Client: Which surface does this 80-residue minibinder cover on its target, the hydrogenase 2 maturation protease from Chloroflexota?

Target: MKRARRWVLIGLGHPMRRDDGVGLWVAAQLRAWSGPDGAAIPLGVPDPMALAQAWAGAEIAWIVDAVAASAPPGTLLRIRGDRLLEGPFPQSFSTHGLSAGEALALARTMGAFPRRMVLYGIVGEDFGYGEGFSPAVEASARRLVRRLERTIARLDKIHDKFPPG

Starting binder: DDDDDDDFIPLDLRYKRLPDGKTIEVRVRAVYKGVKVEATIIFAKGAVTMTVEKSGPSKEASDAAAARVIRLLRALFGVP

Modelled complex:
Amino acid sequence: MKRARRWVLIGLGHPMRRDDGVGLWVAAQLRAWSGPDGAAIPLGVPDPMALAQAWAGAEIAWIVDAVAASAPPGTLLRIRGDRLLEGPFPQSFSTHGLSAGEALALARTMGAFPRRMVLYGIVGEDFGYGEGFSPAVEASARRLVRRLERTIARLDKIHDKFPPG
Amino acid sequence: DDDDDDDFIPLDLRYKRLPDGKTIEVRVRAVYKGVKVEATIIFAKGAVTMTVEKSGPSKEASDAAAARVIRLLRALFGVP
Repeated sequence: MKRARRWVLIGLGHPMRRDDGVGLWVAAQLRAWSGPDGAAIPLGVPDPMALAQAWAGAEIAWIVDAVAASAPPGTLLRIRGDRLLEGPFPQSFSTHGLSAGEALALARTMGAFPRRMVLYGIVGEDFGYGEGFSPAVEASARRLVRRLERTIARLDKIHDKFPPG
Repeated sequence: DDDDDDDFIPLDLRYKRLPDGKTIEVRVRAVYKGVKVEATIIFAKGAVTMTVEKSGPSKEASDAAAARVIRLLRALFGVP
């Protein structure tokens, strides 16, 4: 039985669909930060059960995925909400938004929600078959990794100074 | 921090279940290219509707940026 984690970072996407693999890449870059307090998981295309299990019991879950939307490629979205887990889930996270909604329904049945969820989206340009990212998407993915590294470092410092009782 | 990265479009969502127990209101605050957009999205009886308010430094820049945010929100929430 695993301990509850402070954070979990879940990368979604299809590794053979160009920009749609970017969430996996971000999670893979952050894997070295995994430890007792949190984990970075390149999860892939959502299996609703696997997604629900990945975020179960975490204090915060970060979801990283490509977005097919009317915005310049590489645009970074950060979606937060006070009840994001209870309400309509944003549907346009690539082809994965519907599966995330199913995972949310399963998590309710299992009783194992994260306390908070933040969605990070990177607007993609090329979702064709193959590997590799558009230049704007790659640049934004690298910026997101650096942002998340700083966030994780801050959480580790706060945890060390104010341990859970 | 969030303030150090101009490339992010922060979307802050506030959910409210209305007294009928069946209607969900989502208030969305978004910032894009200096334009603040606030949208109210109503999920009721299998329908989704959205109303929008905006503010920004100039009318033309505000209209263009808001149009992009509105299209983004329609895609994210399945608004027709």

Consultant: It covers an exposed strand of the target, Thr75 to Arg80, the stretch that follows through Phe93, and part of an arginine-rich helix. The binder's first strand pairs with the target's, while its helix and acidic N-terminal loop lie alongside. All structures and outcomes here are computer predictions, not measurements.

Client: The first step is P10Q. Pro10, in the binder's first strand, only grazes the target's Arg78. Is the variant predicted to hold on more tightly?

Consultant: Seemingly yes, by a large margin, and it becomes the template, the design that later steps build on. Gln10 also just grazes Arg78, so contacts explain little. Proline lacks a backbone NH and suits strands poorly, so replacing it may steady the strand that pairs with the target.

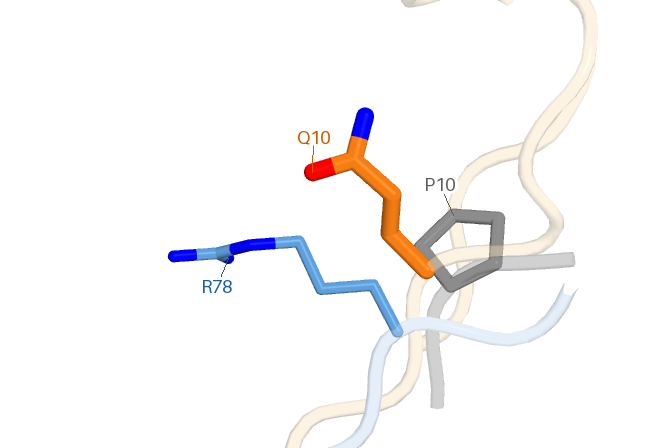
P10Q beside the target's Arg78, with the old side chain gray, the new one orange and target residues blue. The close-ups each come from a single predicted structure, whose polar contacts are dashed; the text follows the consensus of the predictions, so the two can differ.

Client: Next is F8L. The binder's loop residue Phe8 rests against the target's Leu76, Tyr120, Leu144 and Arg147. Is the variant expected to outperform the template?

Consultant: Predicted performance is on par, so Phe8 stays. Leu8 touches only Leu76 and Arg78 of the target, but the binder's Gln10 gains hydrogen bonds to Arg78, which may offset the lost packing.

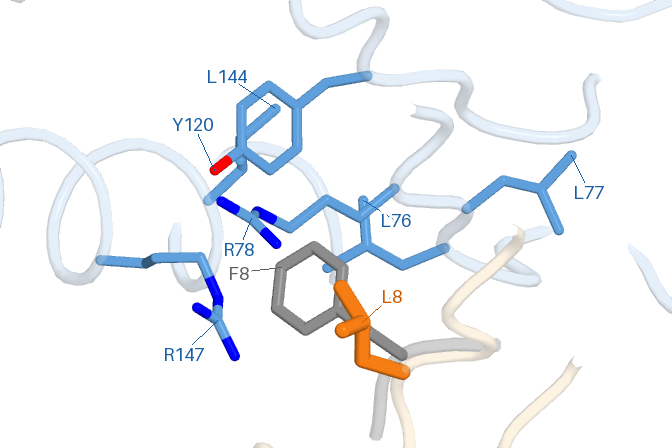
F8L with the target's Leu76, Arg78, Tyr120, Leu144 and Arg147.

Client: In the binder's second strand, Ile24 touches the target's Pro88. Is I24W worse at binding in the model?

Consultant: No, it's predicted to be better, and the template takes it up. Trp24 keeps Pro88 and also reaches the target's Arg83, Glu86 and Gly87. The broad indole ring probably covers this loop more fully than isoleucine can.

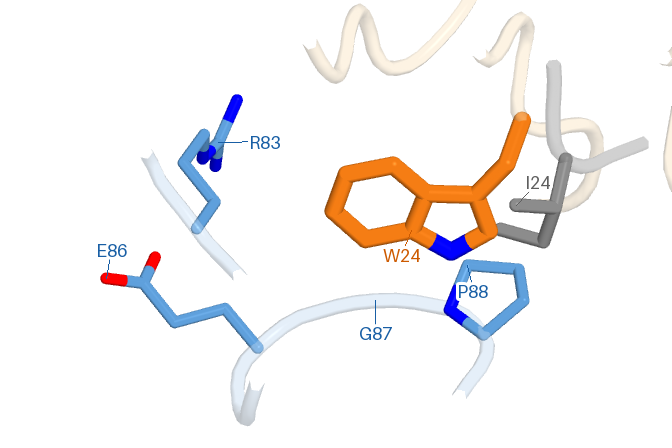
I24W with the target's Arg83, Glu86, Gly87 and Pro88.

Client: The binder's Leu11, in the first strand, packs against the target's Ile79 and makes backbone hydrogen bonds with Arg78 and Arg80. After L11I, does the modelled binder attach better?

Consultant: No, about as before, and Leu11 remains. Isoleucine preserves all those contacts, presumably because it offers a similar amount of nonpolar surface.

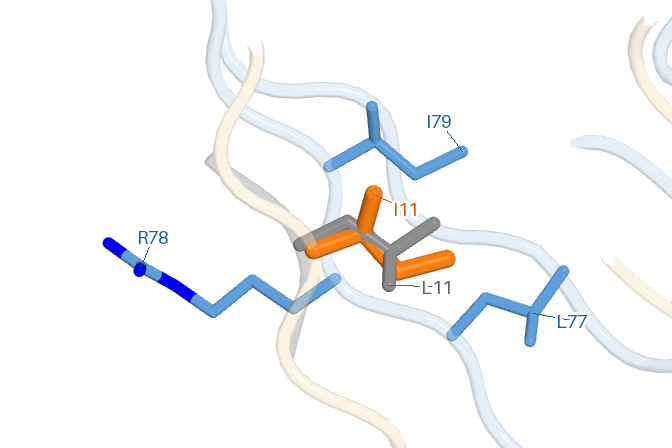
L11I with the target's Leu77, Arg78 and Ile79.

Client: Arg68, in the binder's helix, has no lasting contact with the target. Does R68Q tighten the predicted hold?

Consultant: Seemingly not; the grip stays similar, and the template is unchanged. Gln68 brushes the target's Pro72 and Thr75, probably too lightly to matter. Elsewhere, the binder's Asp5 loses a salt bridge to the target's Arg150.

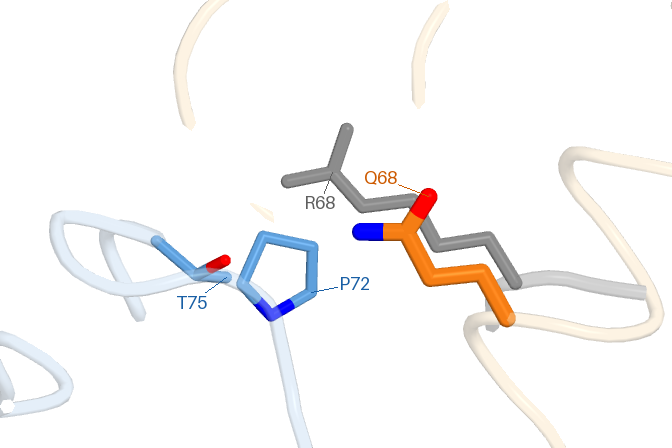
R68Q with the target's Pro72 and Thr75.

Client: Arg14, in the binder's first strand, lies against the target's Asp82. Would R14K be expected to outperform the template?

Consultant: The two are predicted to be level, so Arg14 stays. Lys14 hardly reaches Asp82, but it keeps a positive charge nearby, which may be enough. The salt bridge to the target's Arg150 passes from the binder's Asp5 to Asp4.

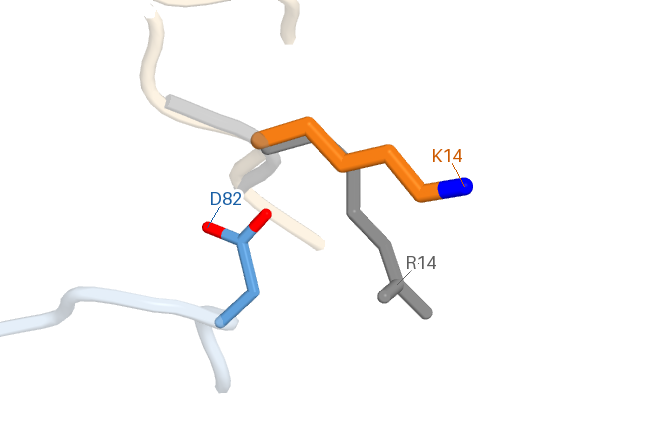
R14K beside the target's Asp82.

Client: Asp7, in the binder's acidic loop, forms a salt bridge with the target's Arg143. Is D7E a worse binder by prediction?

Consultant: No, they're comparable, and the mutation is left out. Glu7 makes the same bridge; a flexible loop can probably absorb the extra length.

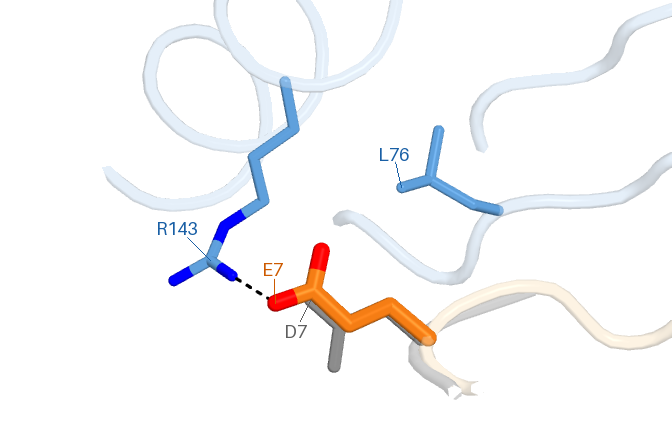
D7E with the target's Leu76 and Arg143.

Client: In the same loop, Asp5 packs against the target's Arg147 and forms salt bridges with it and Arg150. Is attachment expected to improve after D5Q?

Consultant: No, it's predicted to be about as before, and Asp5 is retained. Neutral Gln5 has no persistent target contact. Losing both bridges without a clear cost suggests that these charge pairs, probably exposed to water, contribute little individually.

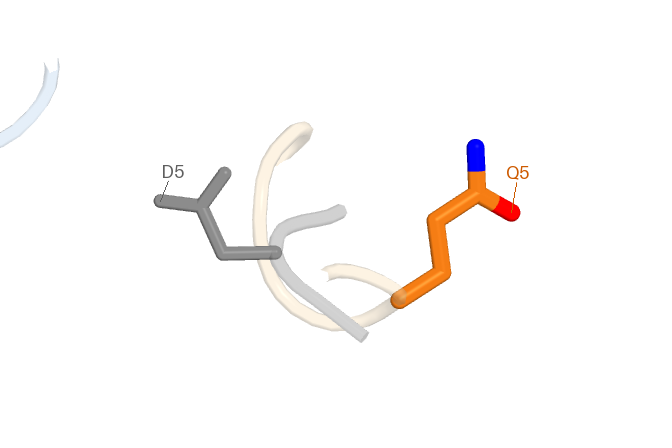
D5Q, with the old binder overlaid on the new pose and no target residue near enough to draw.

Client: Now F43K+L72F. Phe43, in the binder's third strand, touches the target's Pro88, and Leu72, in its helix, touches the target's Leu77. Does this variant hold more tightly in the model?

Consultant: Seemingly not; its predicted grip loosens, and neither mutation is kept. Lys43 still meets Pro88, while Phe72 keeps Leu77 and adds the target's Ala71. Lysine may be a poor substitute for a ring against proline, or phenylalanine may crowd its site. This step cannot separate the two.

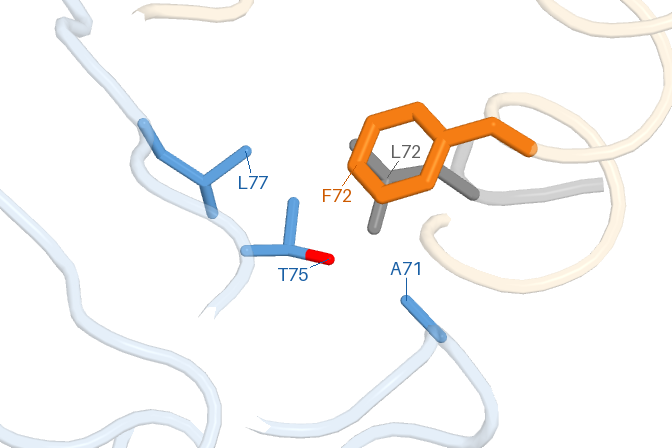
L72F with the target's Ala71, Thr75 and Leu77.

Client: Back to the binder's Leu11, which lies on the target's Ile79 and pairs with the backbone of Arg78 and Arg80. Is L11D expected to outperform the template?

Consultant: It is predicted to underperform by a wide margin and is dropped. Asp11 retains the same contacts, so the cause is probably their chemistry. A carboxylate against nonpolar Ile79 gives up water without compensation, and aspartate favors strands less than leucine or isoleucine does.

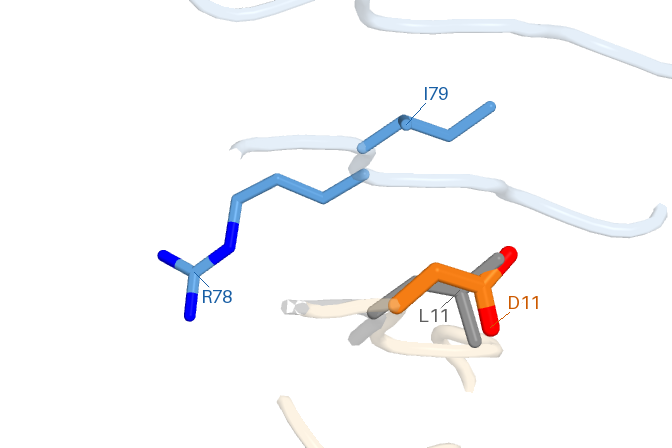
L11D with the target's Arg78 and Ile79.

Client: Along that strand, the binder's Leu13 packs against the target's Ile79 and Leu84, with backbone hydrogen bonds to Arg80 and Asp82. Is L13E worse at binding, as computed?

Consultant: Yes, worse, so Leu13 stays. The pose shifts: Glu13 still touches Ile79 and hydrogen-bonds to the target's His96, but loses Leu84 and both backbone bonds. The binder's Tyr15 also loses part of its hold on the target's loop, and its Arg14 approaches the like-charged Arg83. A charge on this nonpolar patch likely disrupts the strand pairing.

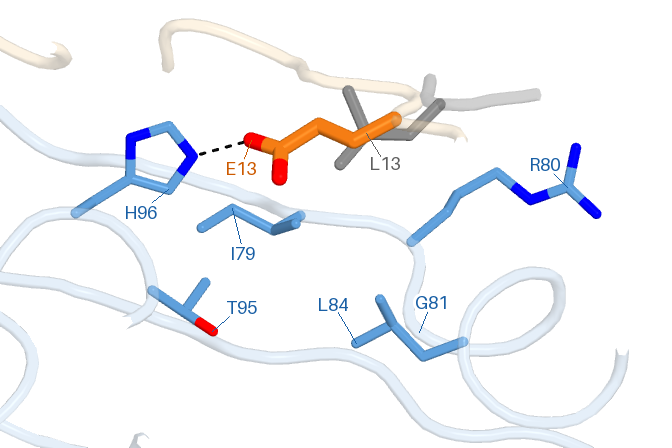
L13E with the target's Ile79, Arg80, Gly81, Leu84, Thr95 and His96.

Client: Next is D4E+R68L. Neither Asp4 in the binder's loop nor Arg68 in its helix touches the target consistently. Does the modelled binder attach better afterward?

Consultant: Yes, it's predicted to attach better, and both mutations join the template. Glu4 takes over the salt bridge to the target's Arg150 from Asp5, and Leu68 packs against the target's Ala71 and Pro72. The binder's Leu76 also moves from the target's Leu77 onto Pro90 and Phe93. Leucine may suit its small nonpolar patch better than arginine or glutamine, but neither mutation appears alone, so the credit cannot be divided.

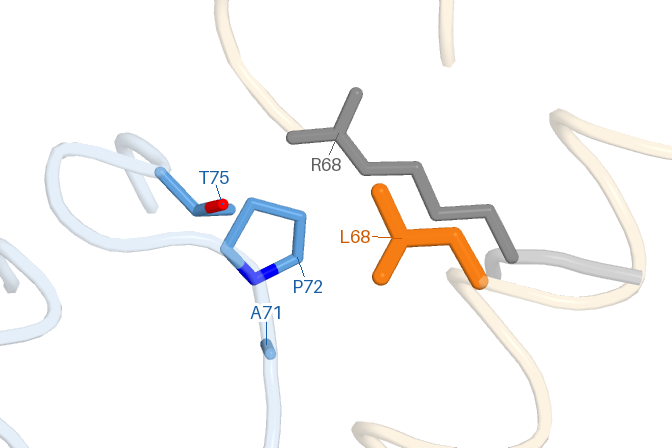
R68L with the target's Ala71, Pro72 and Thr75.

Client: The binder's helix residue Leu76 now sits against the target's Pro90 and Phe93 and makes a backbone hydrogen bond with Gln91. Does L76W strengthen the predicted hold?

Consultant: Seemingly not; the grip weakens, and leucine is kept. Trp76 touches Pro90, Phe93 and also the target's Ile79, but the Gln91 bond is gone, as is the contact between the binder's Trp24 and the target's Glu86. The ring may be too bulky to let the backbones meet.

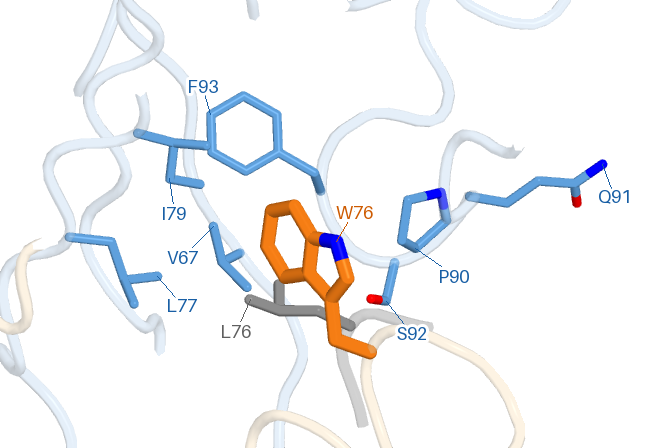
L76W with the target's Ile79, Pro90, Gln91 and Phe93.

Client: Beside it, the binder's Ala75 touches the target's Ala69, and its backbone hydrogen-bonds to Ser92. Is A75S expected to outperform the template?

Consultant: Predicted performance is on par, and Ala75 remains. Ser75 keeps both contacts and adds hydrogen bonds to the target's Ser70. However, the binder's Arg71 loses its own bond to Ser70, and Leu68 and Leu76 each lose a packing partner, so the changes may cancel.

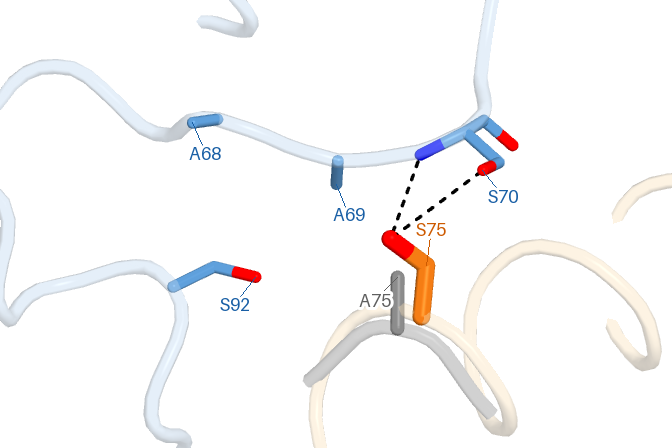
A75S with the target's Ala68, Ala69, Ser70 and Ser92.

Client: Consider R14K+A64P. The binder's Arg14 lies against the target's Asp82, while Ala64, in the binder's helix, makes no regular target contact. Is this variant predicted to bind worse?

Consultant: No, they're comparable, and neither mutation is adopted. Lys14 touches Asp82, and Pro64 stays clear of the target. The binder's Gln10 gains hydrogen bonds to the target's Arg78, while its Leu76 loses Phe93. Since R14K alone is also neutral, proline seems tolerated here, although it often disturbs helices.

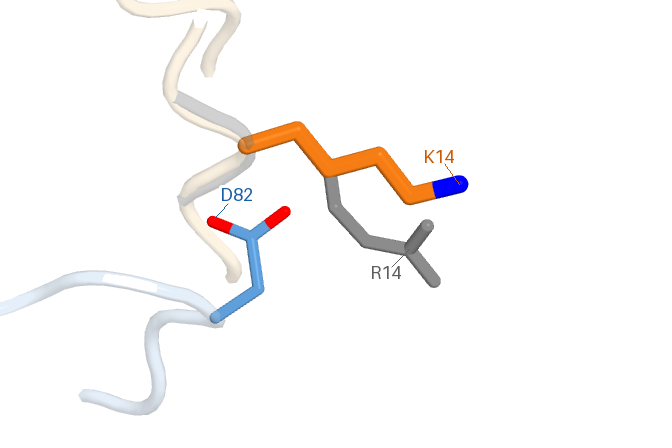
R14K next to the target's Asp82.

Client: Which design comes out best overall?

Consultant: The one carrying D4E+P10Q+I24W+R68L. It is predicted to bind far better than the start, with a confidently modelled interface.

Final binder: DDDEDDDFIQLDLRYKRLPDGKTWEVRVRAVYKGVKVEATIIFAKGAVTMTVEKSGPSKEASDAAAALVIRLLRALFGVP

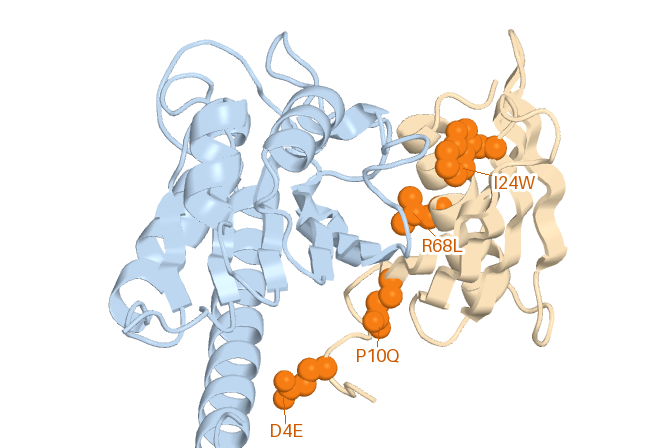
The final complex, with the target pale blue, the binder pale orange and side chains that differ from the start as orange spheres.

Client: What does this target want from a binder?

Consultant: The predictions favor a strand that pairs with the target's backbone from Leu76 to Asp82 through binder positions 9, 11 and 13. They favor glutamine over proline at 10, and nonpolar side chains against the target's Ile79: leucine or isoleucine at 11, leucine at 13. Acidic residues at those two positions are to be avoided.

Around the target's Pro88, the favored design has an aromatic cluster of Tyr15, Trp24 and Phe43, with the clearest evidence for tryptophan at 24. In the binder's helix, leucine is preferred to tryptophan at 76, and the F43K+L72F combination is disfavored. Leu68 is favored together with Glu4.

The binder's acidic loop complements the target's arginine-rich helix, but its individual salt bridges look negotiable. Predicted binding also changes little with the substitutions tried at binder positions 8, 14 and 75.